Student: The target is a LysR family transcriptional regulator from Gammaproteobacteria: MFKQRLFNDNYAVVMCRNHPLANQPITLESYCQSRHVIISGNGLGKTDMDHELKKLNYQREVVASLPHFSMVPELLINTDLIATLPRRLVTHLGQRYEITVADLPFYTADFRVEQFWHLIHHSSPIHQWVRQEIKNLVYEEIDKK

The starting minibinder has 63 residues: QSSDGKGAVRLLAELLPKRLAEKNRGKKPPPKYVYHKFRVVDDGDDDDDDDDNTVVVPIPVNN

Computed backbone of the complex, before any changes:
């Protein structure tokens, strides 16, 4: 088994640029008093954020649980909703939507994205080419921007 | 307990086909795919379900 780190990331709060909380630090209280949109692949309505909040004796109101991140920006525009997403994803979405980002008001562990492959693919020229294209894409679109 | 970090892999999955389509302009779609594996790793997740941390992305390749 072979692996390669592609990039590191962390979570951020995202909202419409004219949201009442835009352009100011988000507190644990304002975060938890807000109305949240989450992404849940199977619709269960809980995320790692809810686990972290429970440790702090807080909870939040989740008003929508979506299967895909692509629906989130349209729900945020001209609303008082907020979401919590990977920061690099929010930066990319901010190129197309009137959204803004703030720091998460509580600790969560950073995370990394890796590509990985079995020995049978390691010397494959096609697989080597794909791995290199992914590295180039990450460099050009994620790490440089 | 699925990680929201899979959204970062979803960004790659959105961008990569567009990049490859630019390189294949005017050609037939390739009949082959590489099913490429990514994973999301964090220090605070004690859940050991490997399938929850893995994302597979089909990547079209030229013959």
């Amino acid at each position: 088994m072979f692996k390669q780190r592609l990039f590191n990331d962390n979570y951020a709060v995202v909202m419409c640029r004219n949201h009442p909380l835009a352009n100011q630090p988000i507190t644990l209280e304002s975060y938890c008093q807000s109305r949240h949109v989450i992404i849940s692949g199977n619709g269960l309505g809980k995320t790692d954020m809810d686990h972290e909040l429970k440790k702090l004796n807080y909870q939040r109101e989740v008003v929508a649980s979506l299967p895909h991140f692509s629906m989130v920006p349209e729900l945020l525009i001209n609303t008082d909703l907020i979401a919590t997403l990977p920061r690099r994803l929010v930066t990319h979405l901010g190129q197309r939507y009137e959204i803004t980002v703030a720091d998460l008001p509580f600790y969560t562990a950073d995370f990394r994205v890796e590509q990985f492959w079995h020995l049978i693919h390691h010397s494959s020229p096609i697989h080597q080419w794909v791995r290199q294209e992914i590295k180039n894409l990450v460099y050009e679109e994620i790490d440089k921007k | 307990q699925s990680s929201d970090g899979k959204g970062a892999v979803r960004l790659l999955a959105e961008l990569l086909p567009k990049r490859l389509a630019e390189k294949n302009r005017g050609k037939k779609p390739p009949p082959k795919y590489v099913y490429h594996k990514f994973r999301v790793v964090d220090d605070g997740d004690d859940d050991d379900d490997d399938d929850d941390n893995t994302v597979v992305v089909p990547i079209p390749v030229n013959n």

How does it sit?

Tutor: Its helix lies along target F7, Y11, L89, H92 and L137, while its first strand pairs with target R112, E114 and F116. All structures and outcomes here come from computation, not experiment. Each round is compared with the template, the best design so far.

Student: First comes L16E/V40T. Binder L16 touches target I134 and L137, and V40 touches target F111. Does this favour binding?

Tutor: It is predicted to disfavour binding strongly. No reliable pose emerges. Both changes bring polar groups to oily surfaces, so either could be responsible.

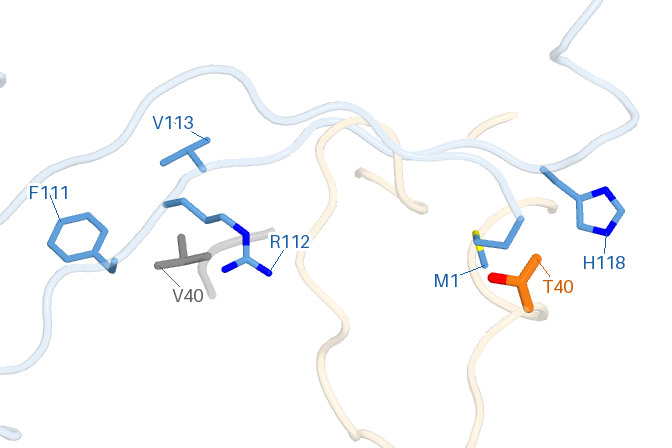
V40T overlaid on the earlier pose near target F111 and V113, with the old side chain gray, the new orange and target residues blue. Here and below, any dashes link polar atoms that lie close in one sampled model; the description keeps to bonds found in a majority of the models.

Student: Binder R39 forms a salt bridge with target E114, and V41 rests on target R112. Is R39E/V41Y a gain?

Tutor: No, a large predicted loss, with no dependable placement. Glutamate may repel target E114, and tyrosine may crowd the paired strands.

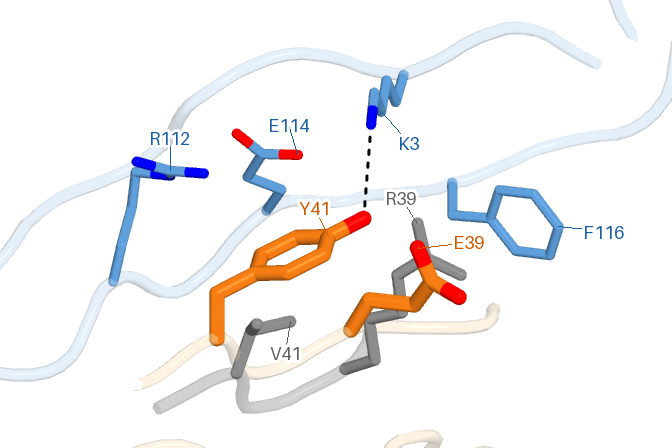
R39E/V41Y beside target K3, R112, E114 and F116.

Student: Binder L11 sits against target L89, H92 and I142, while K23 pairs with target E133. Is L11G/K23R a gain or a loss?

Tutor: A loss, by the prediction. Arginine bridges to target E133 and E140, but glycine only grazes the target. Lost packing and a floppier helix probably outweigh the extra bridge.

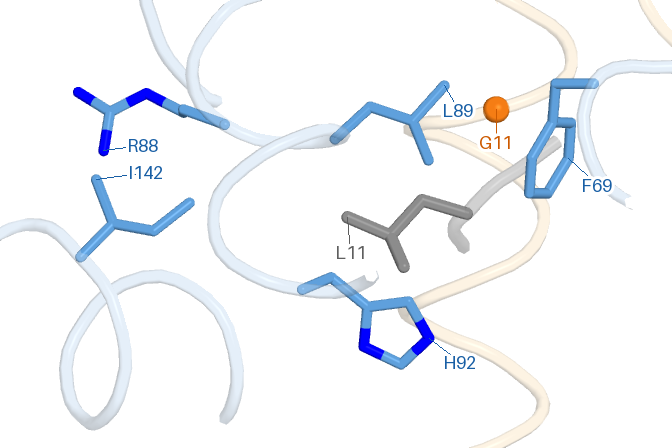
L11G among target F69, L89, H92 and I142.

Student: Binder D4 touches target Y11 and T47. Binder H36 hydrogen-bonds to target Q115 and covers V130 and I134. What is expected of D4L/H36T?

Tutor: Probably diminished binding. The pose shifts, leucine meets target D48, and threonine makes only faint contact. Losing histidine's bond and packing may matter, though neither change is isolated.

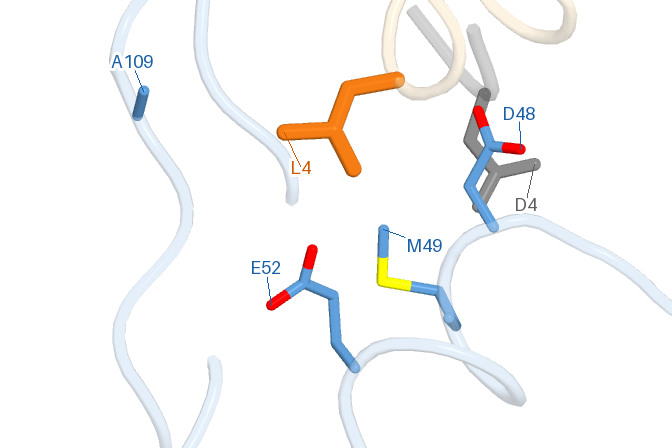
D4L near target D48 and M49, with the old binder overlaid on the new pose.

Student: Binder R19 bridges to target E133 and E140, and F38 nestles against target L6, Q115 and I134. Does R19L/F38R help?

Tutor: It should disfavour binding heavily, and the model cannot place it confidently. Removing salt bridges and pushing charge into a largely oily site are both plausible causes.

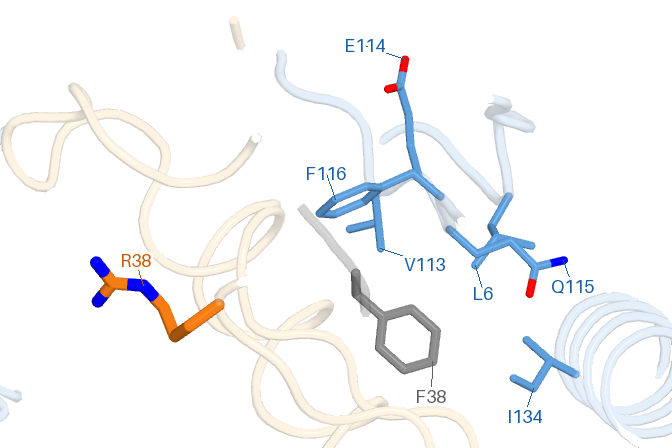
F38R overlaid on the earlier pose near target L6, Q115 and I134.

Student: Binder L15 contacts target H92 and L137, and K37 lies along target F116. Does L15K/K37A gain binding?

Tutor: No, it loses predicted binding. Alanine keeps the backbone bond and contact with target F116. The new lysine bonds to target H92 and E141 but leaves L137, suggesting that polar contacts replace leucine's packing poorly.

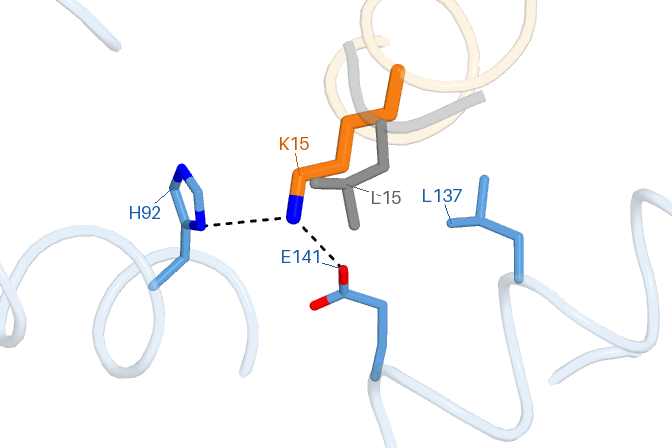
L15K beside target H92, L137 and E141.

Student: Binder D42 only brushes target D110 and F111. Which way does D42A go?

Tutor: Seemingly a gain in the model, so it becomes the template. Alanine also makes little contact, though binder D4 gains a hydrogen bond to target T47. Removing a negative charge near target D110 may ease repulsion.

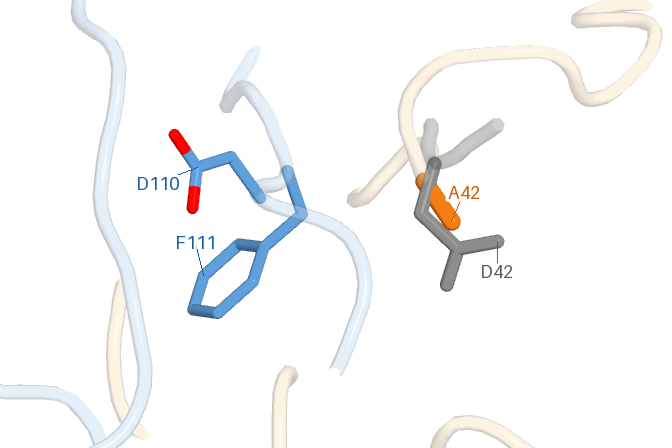
D42A near target D110 and F111.

Student: Binder S3 skims target I39, and A8 fits against target F7, P86 and F111. What should S3I/A8L do?

Tutor: Binding is expected to weaken. Isoleucine makes little contact, while leucine reaches target D9, R88 and L89. Binder D4 loses target T47, so the added bulk may nudge the helix aside.

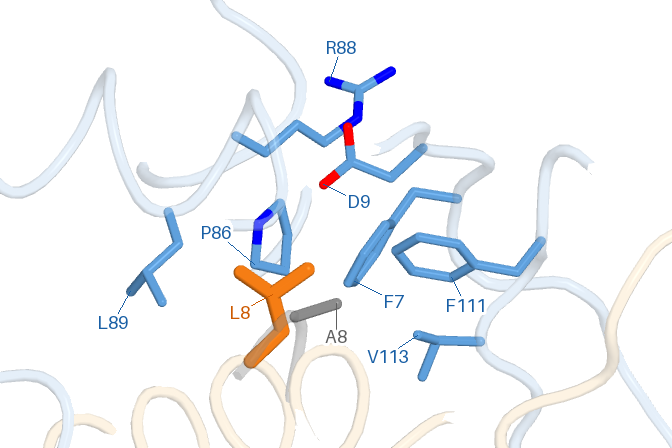
A8L among target F7, D9, P86, R88 and L89.

Student: Binder K23 now leans on target E133, and R39 still bridges to target E114. Does K23S/R39F favour binding?

Tutor: The prediction strongly disfavours it. Serine has no lasting contact. Phenylalanine keeps the backbone bond and touches target K3 and F116, without the salt bridge. Shedding two positive charges near glutamates may be the cost.

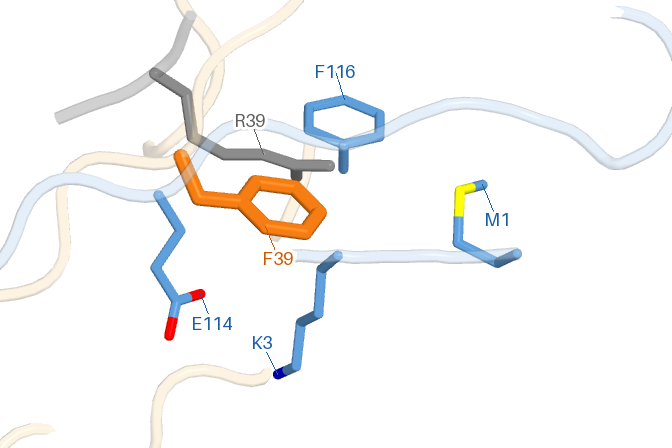
R39F beside target K3, E114 and F116.

Student: Binder V34 touches target V130, and F38 meets target L6, Q115 and I134. Would V34I/F38I count as a gain?

Tutor: No, computed binding falls sharply. I34 adds target I126, but I38 keeps only target Q115. Being hydrophobic may not suffice without the ring's reach.

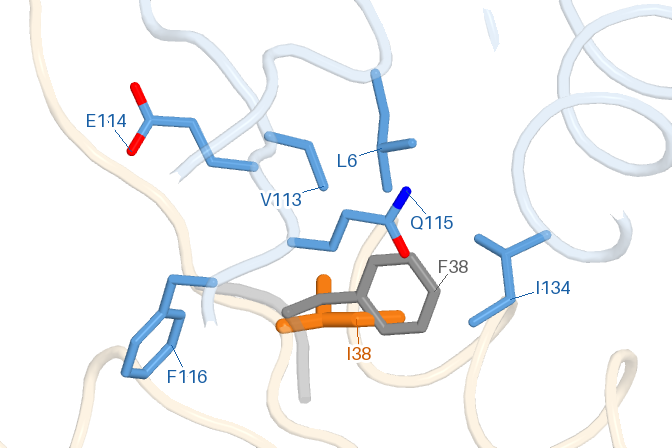
F38I near target L6, Q115 and I134.

Student: Binder G5 makes a backbone bond to target Y11, and G7 hardly reaches target F69, P86 and L89. Gain or loss for G5A/G7L?

Tutor: A predicted gain, and the template takes both changes. Alanine keeps the bond and adds target F111, while leucine settles against target I39 and P86. Replacing glycines probably fills gaps and steadies the helix, though the credit cannot be divided.

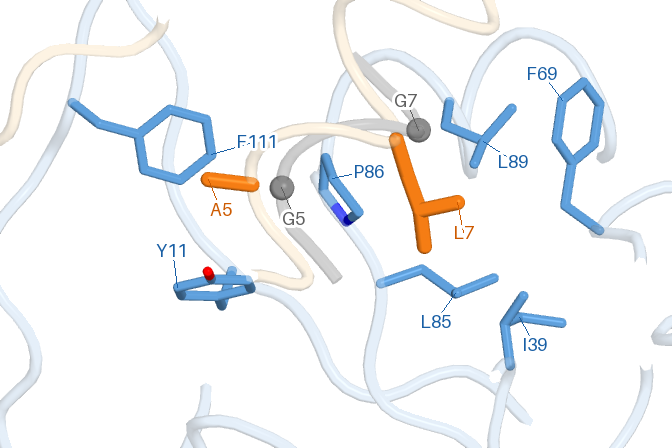
G5A/G7L among target Y11, I39, P86 and F111.

Student: Binder R39 bridges to target E114 and lies near target K3. What is the outlook for R39K?

Tutor: Probably unchanged binding, so the template keeps arginine. Lysine retains the backbone bond and target F116 contact, but loses both the bridge and the like-charge encounter with K3. Those effects may cancel, or the bridge may be dispensable.

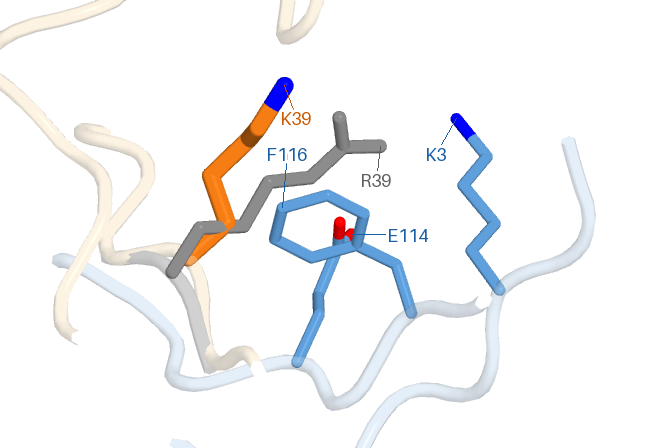
R39K beside target K3, E114 and F116.

Student: Binder L7 rests on target I39 and P86, and F38 on target L6, Q115 and I134. Does L7Q/F38A favour or disfavour binding?

Tutor: It greatly disfavours modelled binding. Glutamine trades target P86 for F69, and alanine scarcely reaches anything. Every F38 replacement so far accompanies a large loss, which implicates the ring, although each has a companion change.

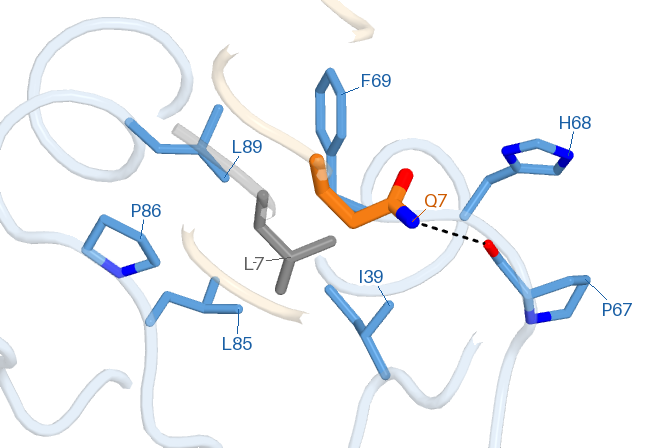
L7Q near target I39, F69 and P86.

Student: Binder D4 touches target Y11 and hydrogen-bonds to target T47 and D48. Is D4H a gain?

Tutor: No, it is predicted to be neutral, and D4 stays. Histidine keeps similar packing and swaps the T47 bond for one to the backbone of target I39, perhaps an even exchange.

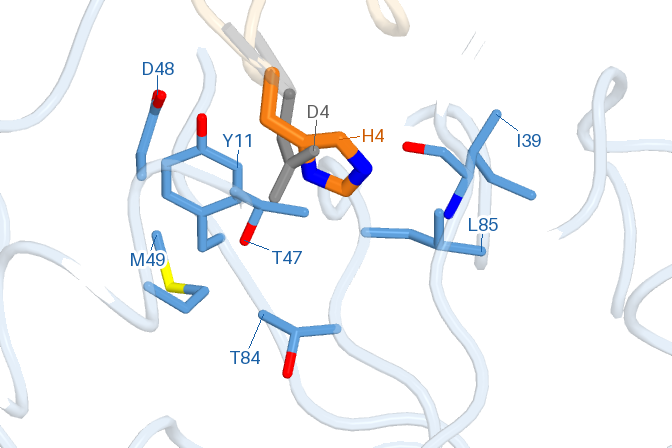
D4H among target Y11, I39, T47 and D48.

Student: Binder L11 contacts target R88, L89, H92 and I142, while P17 has no stable contact. How does L11F/P17H fare?

Tutor: Seemingly a large gain in predicted binding, and both enter the template. Phenylalanine keeps those neighbours and adds target F69, probably filling the site better. Histidine stays off the target, but removing a helix proline could also help.

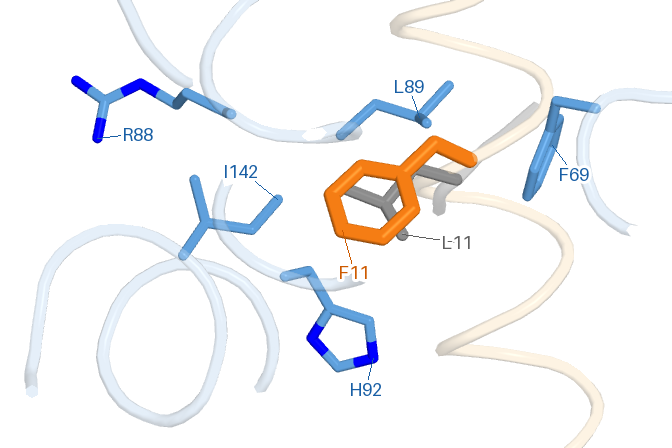
L11F among target F69, R88, L89, H92 and I142.

Student: Neither Q1 nor Y35 of the binder now holds a target contact. What is expected of Q1S/Y35H?

Tutor: Probably unchanged binding, and the template stands. Serine just brushes target D48 and histidine makes no lasting contact, so both likely lie outside the working interface.

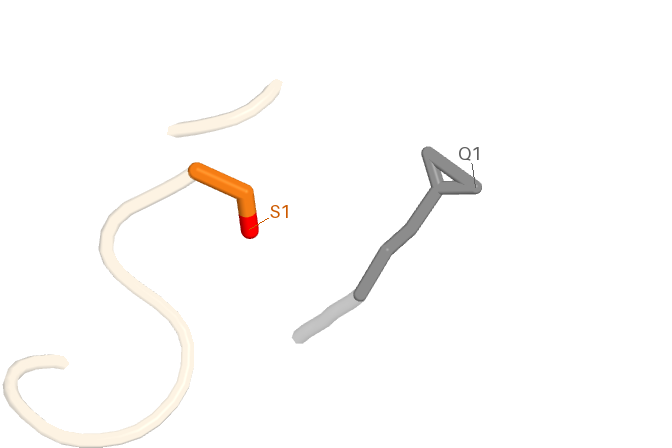
Q1S, with the old binder overlaid on the new pose and no target residue near enough to draw.

Student: Which design is best overall?

Tutor: The one carrying G5A/G7L/L11F/P17H/D42A, with a confidently modelled interface and far better predicted binding than the start: QSSDAKLAVRFLAELLHKRLAEKNRGKKPPPKYVYHKFRVVADGDDDDDDDDNTVVVPIPVNN

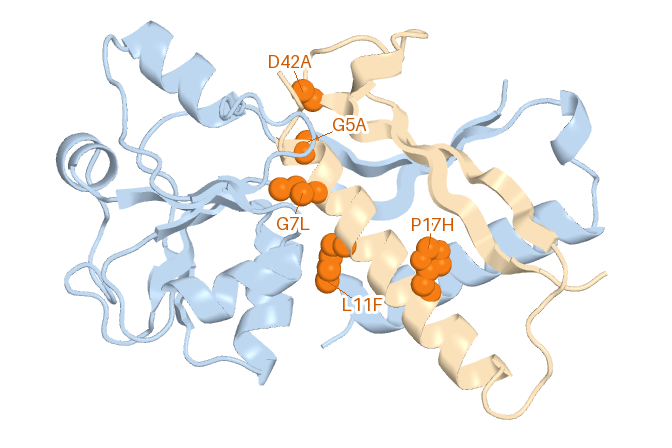
The final complex, with the target pale blue, the binder pale orange and changed side chains as orange spheres.

Student: So what does this target want?

Tutor: The predictions favour a helix with a well-fitted hydrophobic face. That means alanine at binder positions 5 and 8, leucine at 7 against target I39 and P86, an aromatic ring at 11 between target F69, L89 and H92, and leucines at 15 and 16 over target L137. Positive side chains at binder 19 and 23 suit target E133, E140 and E141.

Along the strand, they favour backbone pairing with target R112, E114 and F116, supported by binder H36, F38, small hydrophobic residues at 40 and 41, and arginine or lysine at 39. They argue against charge at binder 15, 16 and 38, acids at 39 and 42, bulk at 8, and glycine or proline at the helix positions tried. Most changes come in pairs, so these preferences are largely inferred.